# Minibinder variants against a Burkholderia tyrosinase copper-binding domain-containing protein

Target sequence: MPAEILDPLFIRYHLALDFLRAGSTDASHVVTLAEVLIVSCALSDLGSGDLSPEGVAAIEGALLECHENGTRTGSWVLSGEGYGVLCALLELHESQLRAAPLHLVMKANKELLRRQCSAPHCAIGKAA

Starting binder sequence: SSRIDRRRLGGLDYGMALRHLQMLEQIALSAIEEAKAMPPSGKRSRILRELNEVLAAIRRAIEKVRRGEATEDELRRARMAFYDRLLEILGRM

Predicted starting complex, target first:
Amino acid sequence: MPAEILDPLFIRYHLALDFLRAGSTDASHVVTLAEVLIVSCALSDLGSGDLSPEGVAAIEGALLECHENGTRTGSWVLSGEGYGVLCALLELHESQLRAAPLHLVMKANKELLRRQCSAPHCAIGKAA
Amino acid sequence: SSRIDRRRLGGLDYGMALRHLQMLEQIALSAIEEAKAMPPSGKRSRILRELNEVLAAIRRAIEKVRRGEATEDELRRARMAFYDRLLEILGRM
Repeated sequence: MPAEILDPLFIRYHLALDFLRAGSTDASHVVTLAEVLIVSCALSDLGSGDLSPEGVAAIEGALLECHENGTRTGSWVLSGEGYGVLCALLELHESQLRAAPLHLVMKANKELLRRQCSAPHCAIGKAA
Repeated sequence: SSRIDRRRLGGLDYGMALRHLQMLEQIALSAIEEAKAMPPSGKRSRILRELNEVLAAIRRAIEKVRRGEATEDELRRARMAFYDRLLEILGRM
């Protein structure tokens, strides 16, 4: 995807990450970054980029810890280590979207829709 | 391969639907730029017309979400239709 399309998107992703560095009042930015992880994993599975199982686990752990702490305290904040792995995710994801053919970007984003839950609030953070 | 799913993070349905439609809008815009790079032909003109029609439909769906006028099922069906249509068009480019 061309830079003039990607730049506004990644400004929004980096703002979401900055809110989580400072401490957010709700889970919306965690959900946004979890969606990025899902699409990045799908692109990697399709051969676009390299997101290791260890990298996935670290990012998932950071987002889940942030969400669990936020639901207990009312402040959704990433640790310094969590912020670092999410920065690396955004760098990888931007390179994936720049390089991948559009049909692969489409297939990966469709995986996000397939994983979308229509069930009632049974999620770990908001429902607790 | 990711173990994270929507159930673990909560359902922020309108926000997610809006972000997803905005990504579809960006993908459609990217497809239009790729089609503009095709050699001039009747095929190129038809692909550009079809992509602009899908883009307009995506933008109408975005406005319905902003107005709160769409159900979750309508938004899910609309997004699936947009993906299928865009993949069909891209397959002819």

The target was a tyrosinase copper-binding domain-containing protein from Burkholderia, or possibly one domain of it, and the binder was a helical, 93-residue minibinder. The site was mostly helical. Binder helix 1 lay near target Glu60, Leu64 and His67. Helix 2 ran from target Val31 and Glu35 to a hydrophobic surface formed by Ile5, Leu9, Leu102, Val105 and Met106, while helix 4 followed the target from Leu102 to Gln116.

All structures and binding effects here were predicted by computation, and none is an experimental finding. Each mutant was compared with the parent sequence, meaning the best binder up to that point.

## p.Arg8Val

The change p.Arg8Val was predicted to strengthen binding and was carried forward. In binder helix 1, arginine had rested against target Leu64, whereas valine contacted target Val30, Val31 and His67. This largely nonpolar patch probably suited a compact hydrophobic side chain better than a long, charged one. Binder Asp5 also gained a salt bridge to target Arg115.

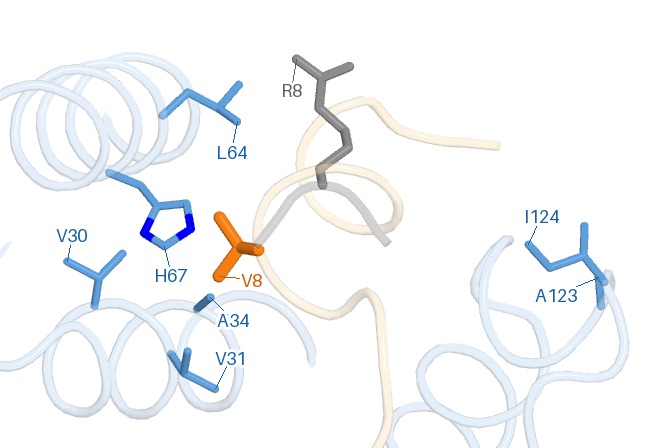
The p.Arg8Val site with target Val30, Val31, Leu64 and His67, showing the old side chain in gray, the new one in orange and target residues in blue. Here and below, any dashes link polar atoms that lie close in one sampled model; the description keeps to bonds found in a majority of the models.

## p.Gln26Lys

The p.Gln26Lys mutant ranked worse and was dropped. Both side chains touched target Ile5 from helix 2. Further along, binder Arg19 lost its contacts with target Thr32 and Glu35 and sat near the like-charged target Arg12. Extra positive charge may have been unwelcome on this face, although the local contact did not explain the result.

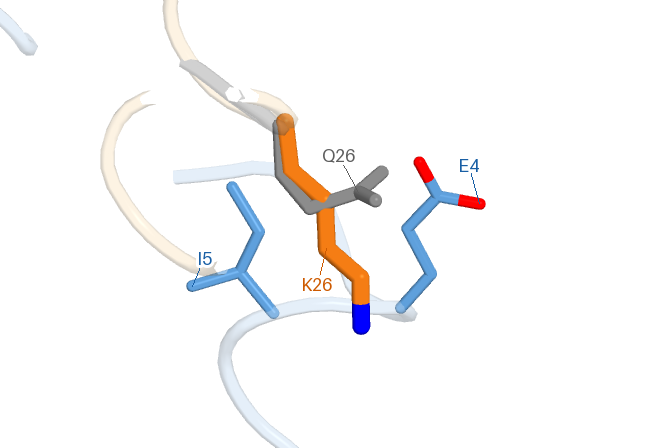
The p.Gln26Lys site beside target Glu4 and Ile5, with the old binder overlaid on the new pose.

## p.Arg19Pro

The change p.Arg19Pro was predicted to be tolerated, and the parent sequence stayed as it was. Arginine had formed a hydrogen bond to target Thr32 and a salt bridge to target Glu35. In a shifted pose, proline touched target Arg12 instead. Proline usually strains a helix, but a new hydrogen bond from binder His20 to target Glu35 may have offered some compensation.

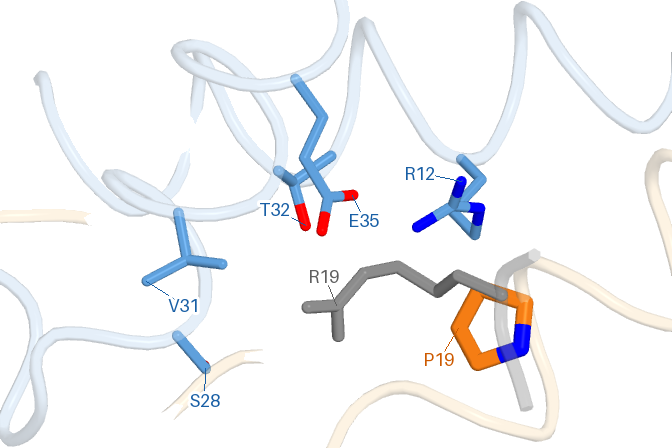
The p.Arg19Pro site with target Arg12, Thr32 and Glu35.

## p.Val8Ile

Predicted affinity rose with p.Val8Ile, and this mutant became the parent sequence. Isoleucine kept valine's contacts with target Val30, Val31 and His67 and also reached target Leu63. Both side chains branch next to the backbone, so the additional carbon probably filled the same hydrophobic recess more completely.

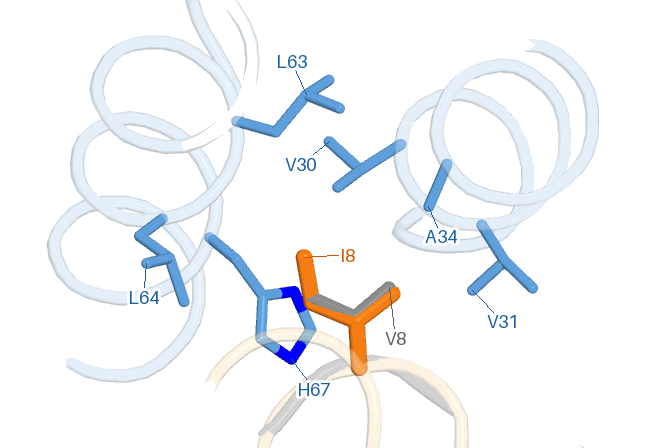
The p.Val8Ile site among target Val30, Val31, Leu63 and His67.

## p.Arg7Met + p.Gln22Glu

Together, p.Arg7Met + p.Gln22Glu were predicted to weaken binding, and neither was kept. Binder Arg7 had touched target Leu64 and made a backbone hydrogen bond to target His67; methionine lay against both, plus target Val30 and Leu63. Binder Glu22 replaced a hydrogen bond to target Arg12 with a salt bridge. Despite these apparent gains, binder Ile8 left target Val30 and Val31. Methionine may have competed for that patch, but neither change was tested alone.

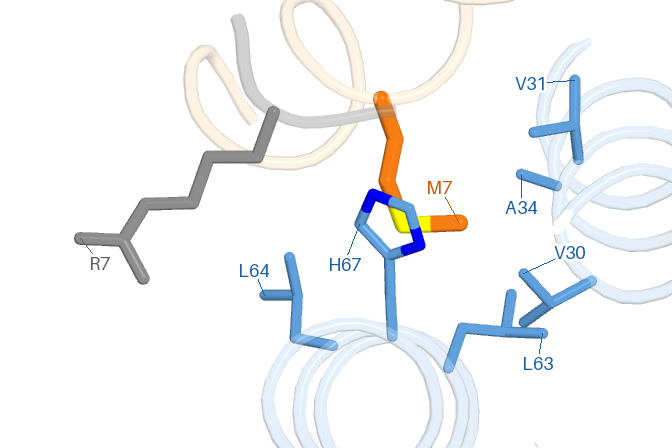
The p.Arg7Met site with target Val30, Leu63, Leu64 and His67.

## p.Ile4Arg + p.Ile8Lys

The predicted effect of p.Ile4Arg + p.Ile8Lys was negative, so the parent sequence stood. Binder Ile4 had lain against target Glu60 and Leu64, and binder Ile8 had occupied the recess by target Val30. Neither replacement held a lasting contact, the pose moved, and binder Asp5 lost its salt bridge to target Arg115. Putting charges in place of hydrophobic side chains probably loosened helix 1, though each change's share was unresolved.

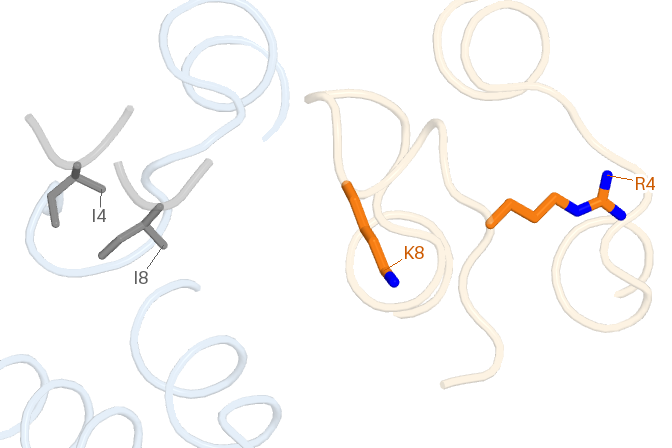
The p.Ile4Arg + p.Ile8Lys sites, with the old binder overlaid on the new pose and no target residue near enough to draw.

## p.Ile8Leu + p.Met16Gln

The p.Ile8Leu + p.Met16Gln mutant ranked worse and was set aside. Leucine kept target His67 but traded target Val30, Val31 and Leu63 for Ala34. Binder Met16 had contacted target Val31 and Gln116, whereas glutamine only grazed target Glu35 and Gln116. Different branching at position 8, greater polarity at position 16, or both could have impaired the packing.

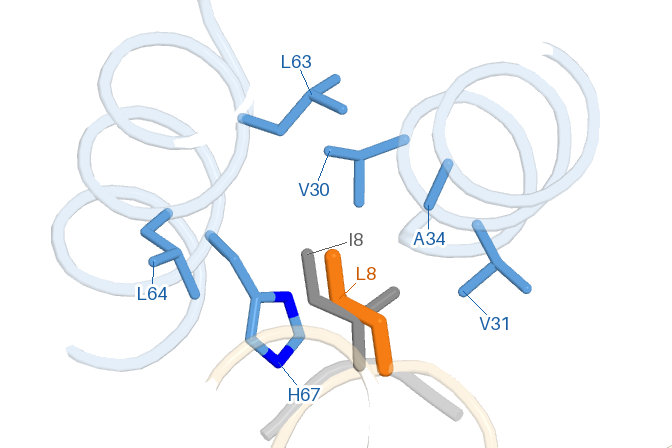
The p.Ile8Leu site with target Val30, Val31, Ala34, Leu63 and His67.

## p.Glu34Asp

Predicted affinity fell sharply with p.Glu34Asp, which was rejected. Binder Glu34 had leaned on target Leu102, but aspartate, one methylene shorter, made no stable contact with the target. Because the charge was unchanged, lost reach was the likelier cause. Binder Met16 also separated from target Gln116, and binder Arg19 from target Thr32.

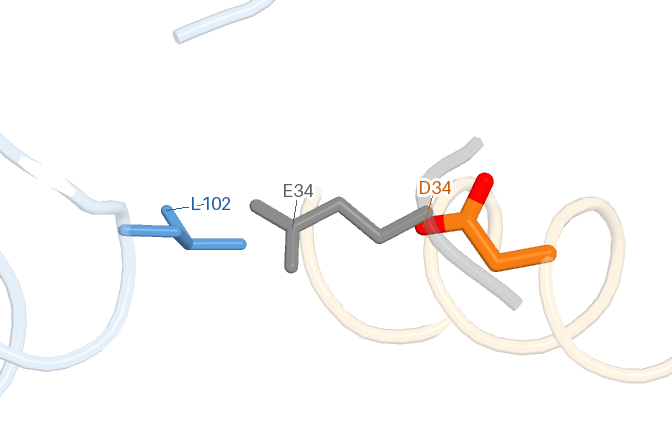
The p.Glu34Asp site beside target Leu102.

## p.Ile27Val

The change p.Ile27Val was predicted to be strongly damaging and was not retained. Isoleucine in helix 2 had spanned target Leu102, Val105 and Met106, of which valine reached only Met106. Removing a single carbon probably left this hydrophobic surface poorly covered. Binder Met16 also lost its packing against target Val31 and Gln116.

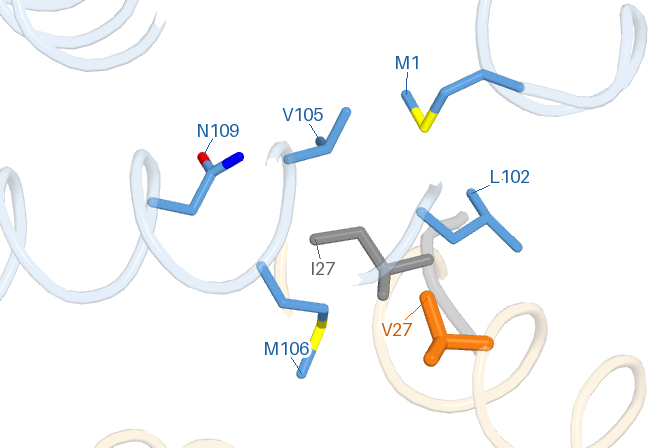
The p.Ile27Val site with target Leu102, Val105 and Met106.

## p.His20Arg

With p.His20Arg, predicted affinity was essentially unchanged, and histidine stayed. It had touched target Leu113 and hydrogen-bonded to the backbone of target Asn109. Arginine instead contacted target Gln116 and formed a salt bridge with target Glu35, while binder Arg19 lost its own bridge to that residue. One ion pair thus appeared to substitute for another.

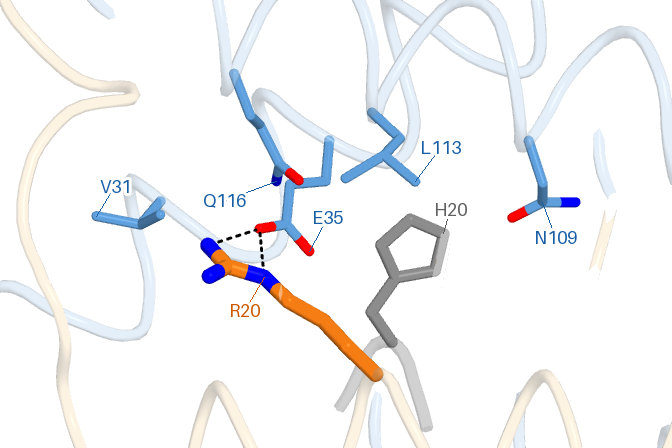
The p.His20Arg site with target Glu35, Asn109, Leu113 and Gln116.

## p.Met16Leu

The p.Met16Leu mutant ranked far worse and was discarded. Leucine preserved the contact with target Gln116 but lay against the charged target Glu35 in place of the nonpolar Val31. Methionine's flexible, unbranched chain may have reached a surface that leucine could not, although this modest exchange did not fully account for so large an effect.

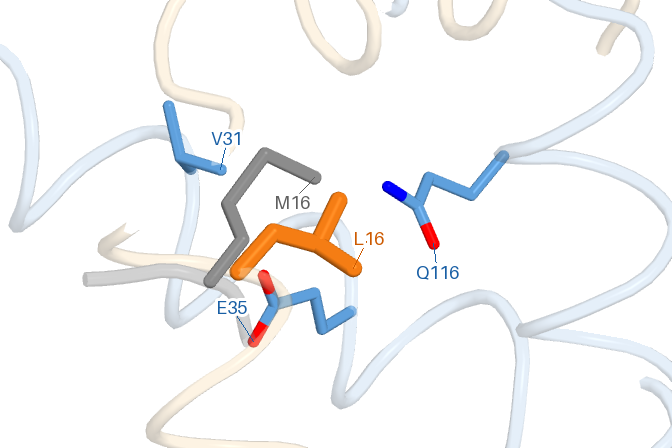
The p.Met16Leu site with target Val31, Glu35 and Gln116.

## p.Gln26Ile + p.Leu90His

The pair p.Gln26Ile + p.Leu90His was predicted to be advantageous, and both changes entered the parent sequence. Where glutamine had touched only target Ile5, isoleucine also met target Met1 and Leu9. In helix 4, histidine kept leucine's contacts with target Leu102 and Met106 but lost target His103. Broader hydrophobic packing at position 26 was a plausible explanation, but no mutant separated the two contributions.

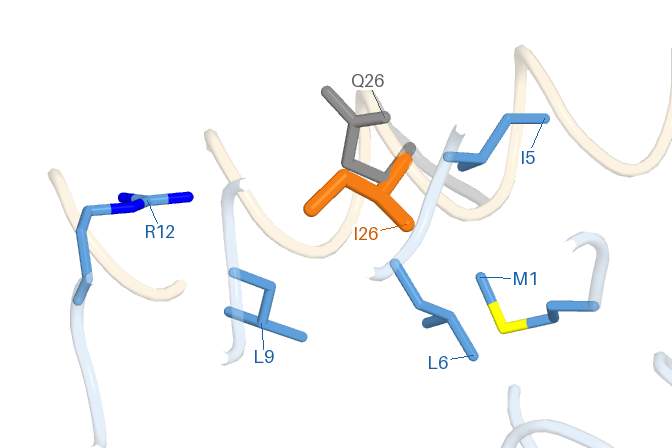
The p.Gln26Ile site with target Met1, Ile5 and Leu9.

## p.Leu12Ile + p.Gln22Tyr

The predicted effect of p.Leu12Ile + p.Gln22Tyr was neutral, and the pair was not carried forward. Position 12, in a binder loop, had no persistent target contact with either side chain. Tyrosine lay against target Arg12, to which glutamine had hydrogen-bonded. Aromatic packing may have been a roughly even trade for that polar contact.

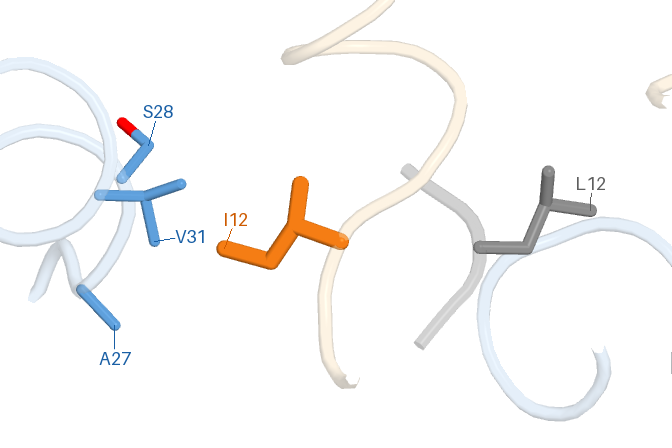
The p.Leu12Ile site near target Ala27, Ser28 and Val31, with the old binder overlaid on the new pose.

## p.Leu87Phe

The p.Leu87Phe mutant ranked about level with the parent sequence and did not replace it. Phenylalanine kept target Met106 and exchanged target His103 for Lys107, while neighboring binder Leu86 lost its contact with target Met106. The larger ring seemed to redistribute packing along helix 4 without improving it.

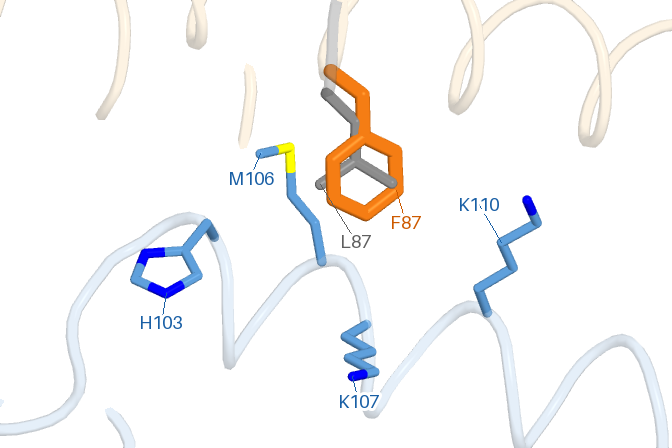
The p.Leu87Phe site with target His103, Met106 and Lys107.

## p.Glu34Met

The change p.Glu34Met was predicted to be tolerated but was not adopted. Methionine rested on target Leu102 as glutamate had. Set beside the aspartate result, this suggested that binder position 34 needed enough length to reach that leucine, and that its negative charge was dispensable.

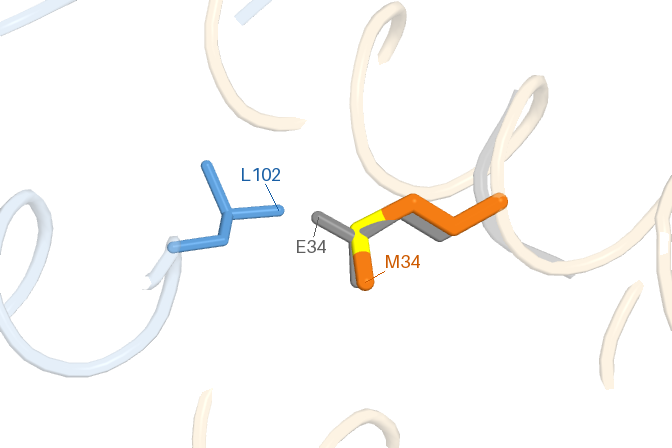
The p.Glu34Met site beside target Leu102.

## p.Arg7Lys

Predicted affinity held steady with p.Arg7Lys, and arginine remained in the parent sequence. Lysine preserved the packing against target Leu64 and the backbone hydrogen bond to target His67, but lacked the salt bridge to target Glu68. Either that bridge contributed little, or a new hydrogen bond from binder Ser2 to target Arg115 may have offset its loss.

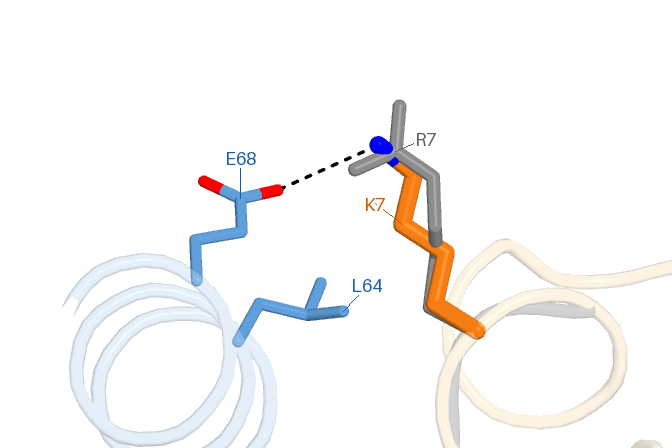
The p.Arg7Lys site with target Leu64 and Glu68.

## p.Ser30Thr

The p.Ser30Thr mutant ranked about the same, leaving serine in place. Both residues touched target Met1 and Leu102 from helix 2, and no other contact changed. There appeared to be room for threonine's methyl group, but it found no new partner.

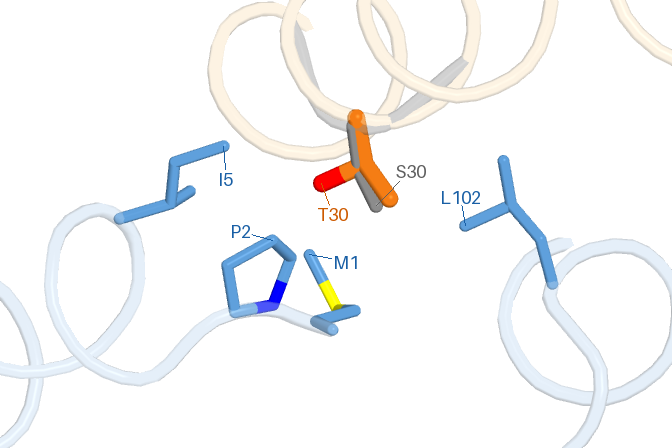
The p.Ser30Thr site with target Met1, Pro2, Ile5 and Leu102.

## p.Ile27Lys

The change p.Ile27Lys was predicted to weaken binding and was not kept. Lysine retained target Leu102 and Met106 but exchanged target Val105 for Asn109. Its long hydrocarbon stem may have replaced part of isoleucine's packing, consistent with a smaller penalty than valine's, while its charged tip probably suited the nonpolar surface poorly.

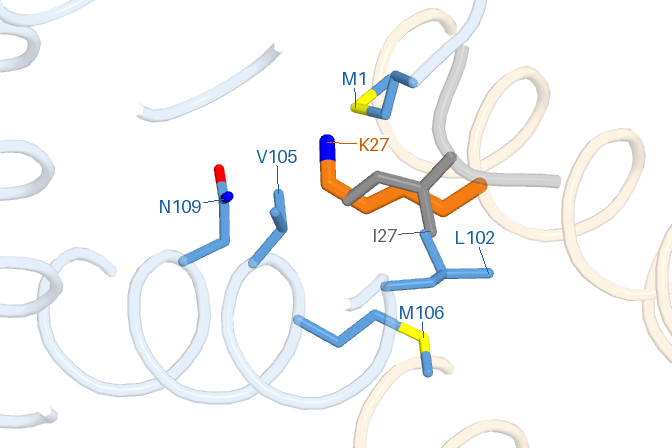
The p.Ile27Lys site with target Leu102, Val105, Met106 and Asn109.

## p.Arg8Ile + p.Gln26Ile + p.Leu90His

The best design overall carried p.Arg8Ile + p.Gln26Ile + p.Leu90His. It ranked far better than the starting binder, and its interface was predicted with confidence.

Final binder sequence: SSRIDRRILGGLDYGMALRHLQMLEIIALSAIEEAKAMPPSGKRSRILRELNEVLAAIRRAIEKVRRGEATEDELRRARMAFYDRLLEIHGRM

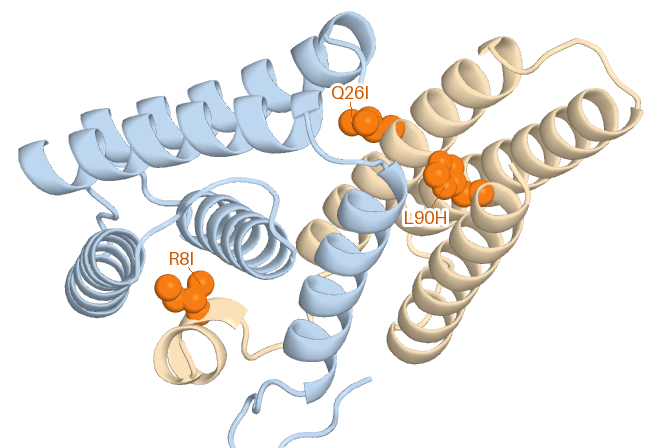
The whole final complex, with the target in pale blue, the binder in pale orange and side chains that differ from the start as orange spheres.

## What the predictions favored

The predictions favored hydrophobic side chains of the right length and shape. Isoleucine was the best residue tried at binder position 8, against target Val30, Val31, Leu63 and His67, and at position 27, against target Leu102, Val105 and Met106. Binder position 16 favored methionine reaching target Val31, and position 34 a chain long enough to meet target Leu102, whether glutamate or methionine. Binder Ile26, on target Met1, Ile5 and Leu9, was favored in combination with His90. Binder Tyr83 lay along target Met106 to Leu113, and binder Asp84 paired with target Lys110, but neither was varied.

Binder positions 19, 20, 30 and 87 each accepted the substitution tried, as position 7 accepted lysine, and a new salt bridge did not guarantee a predicted gain. The predictions argued against shortening binder residues 27 or 34, placing leucine at 16, and putting positive charge at 8, 26 or 27, where the binder faced largely nonpolar parts of the target.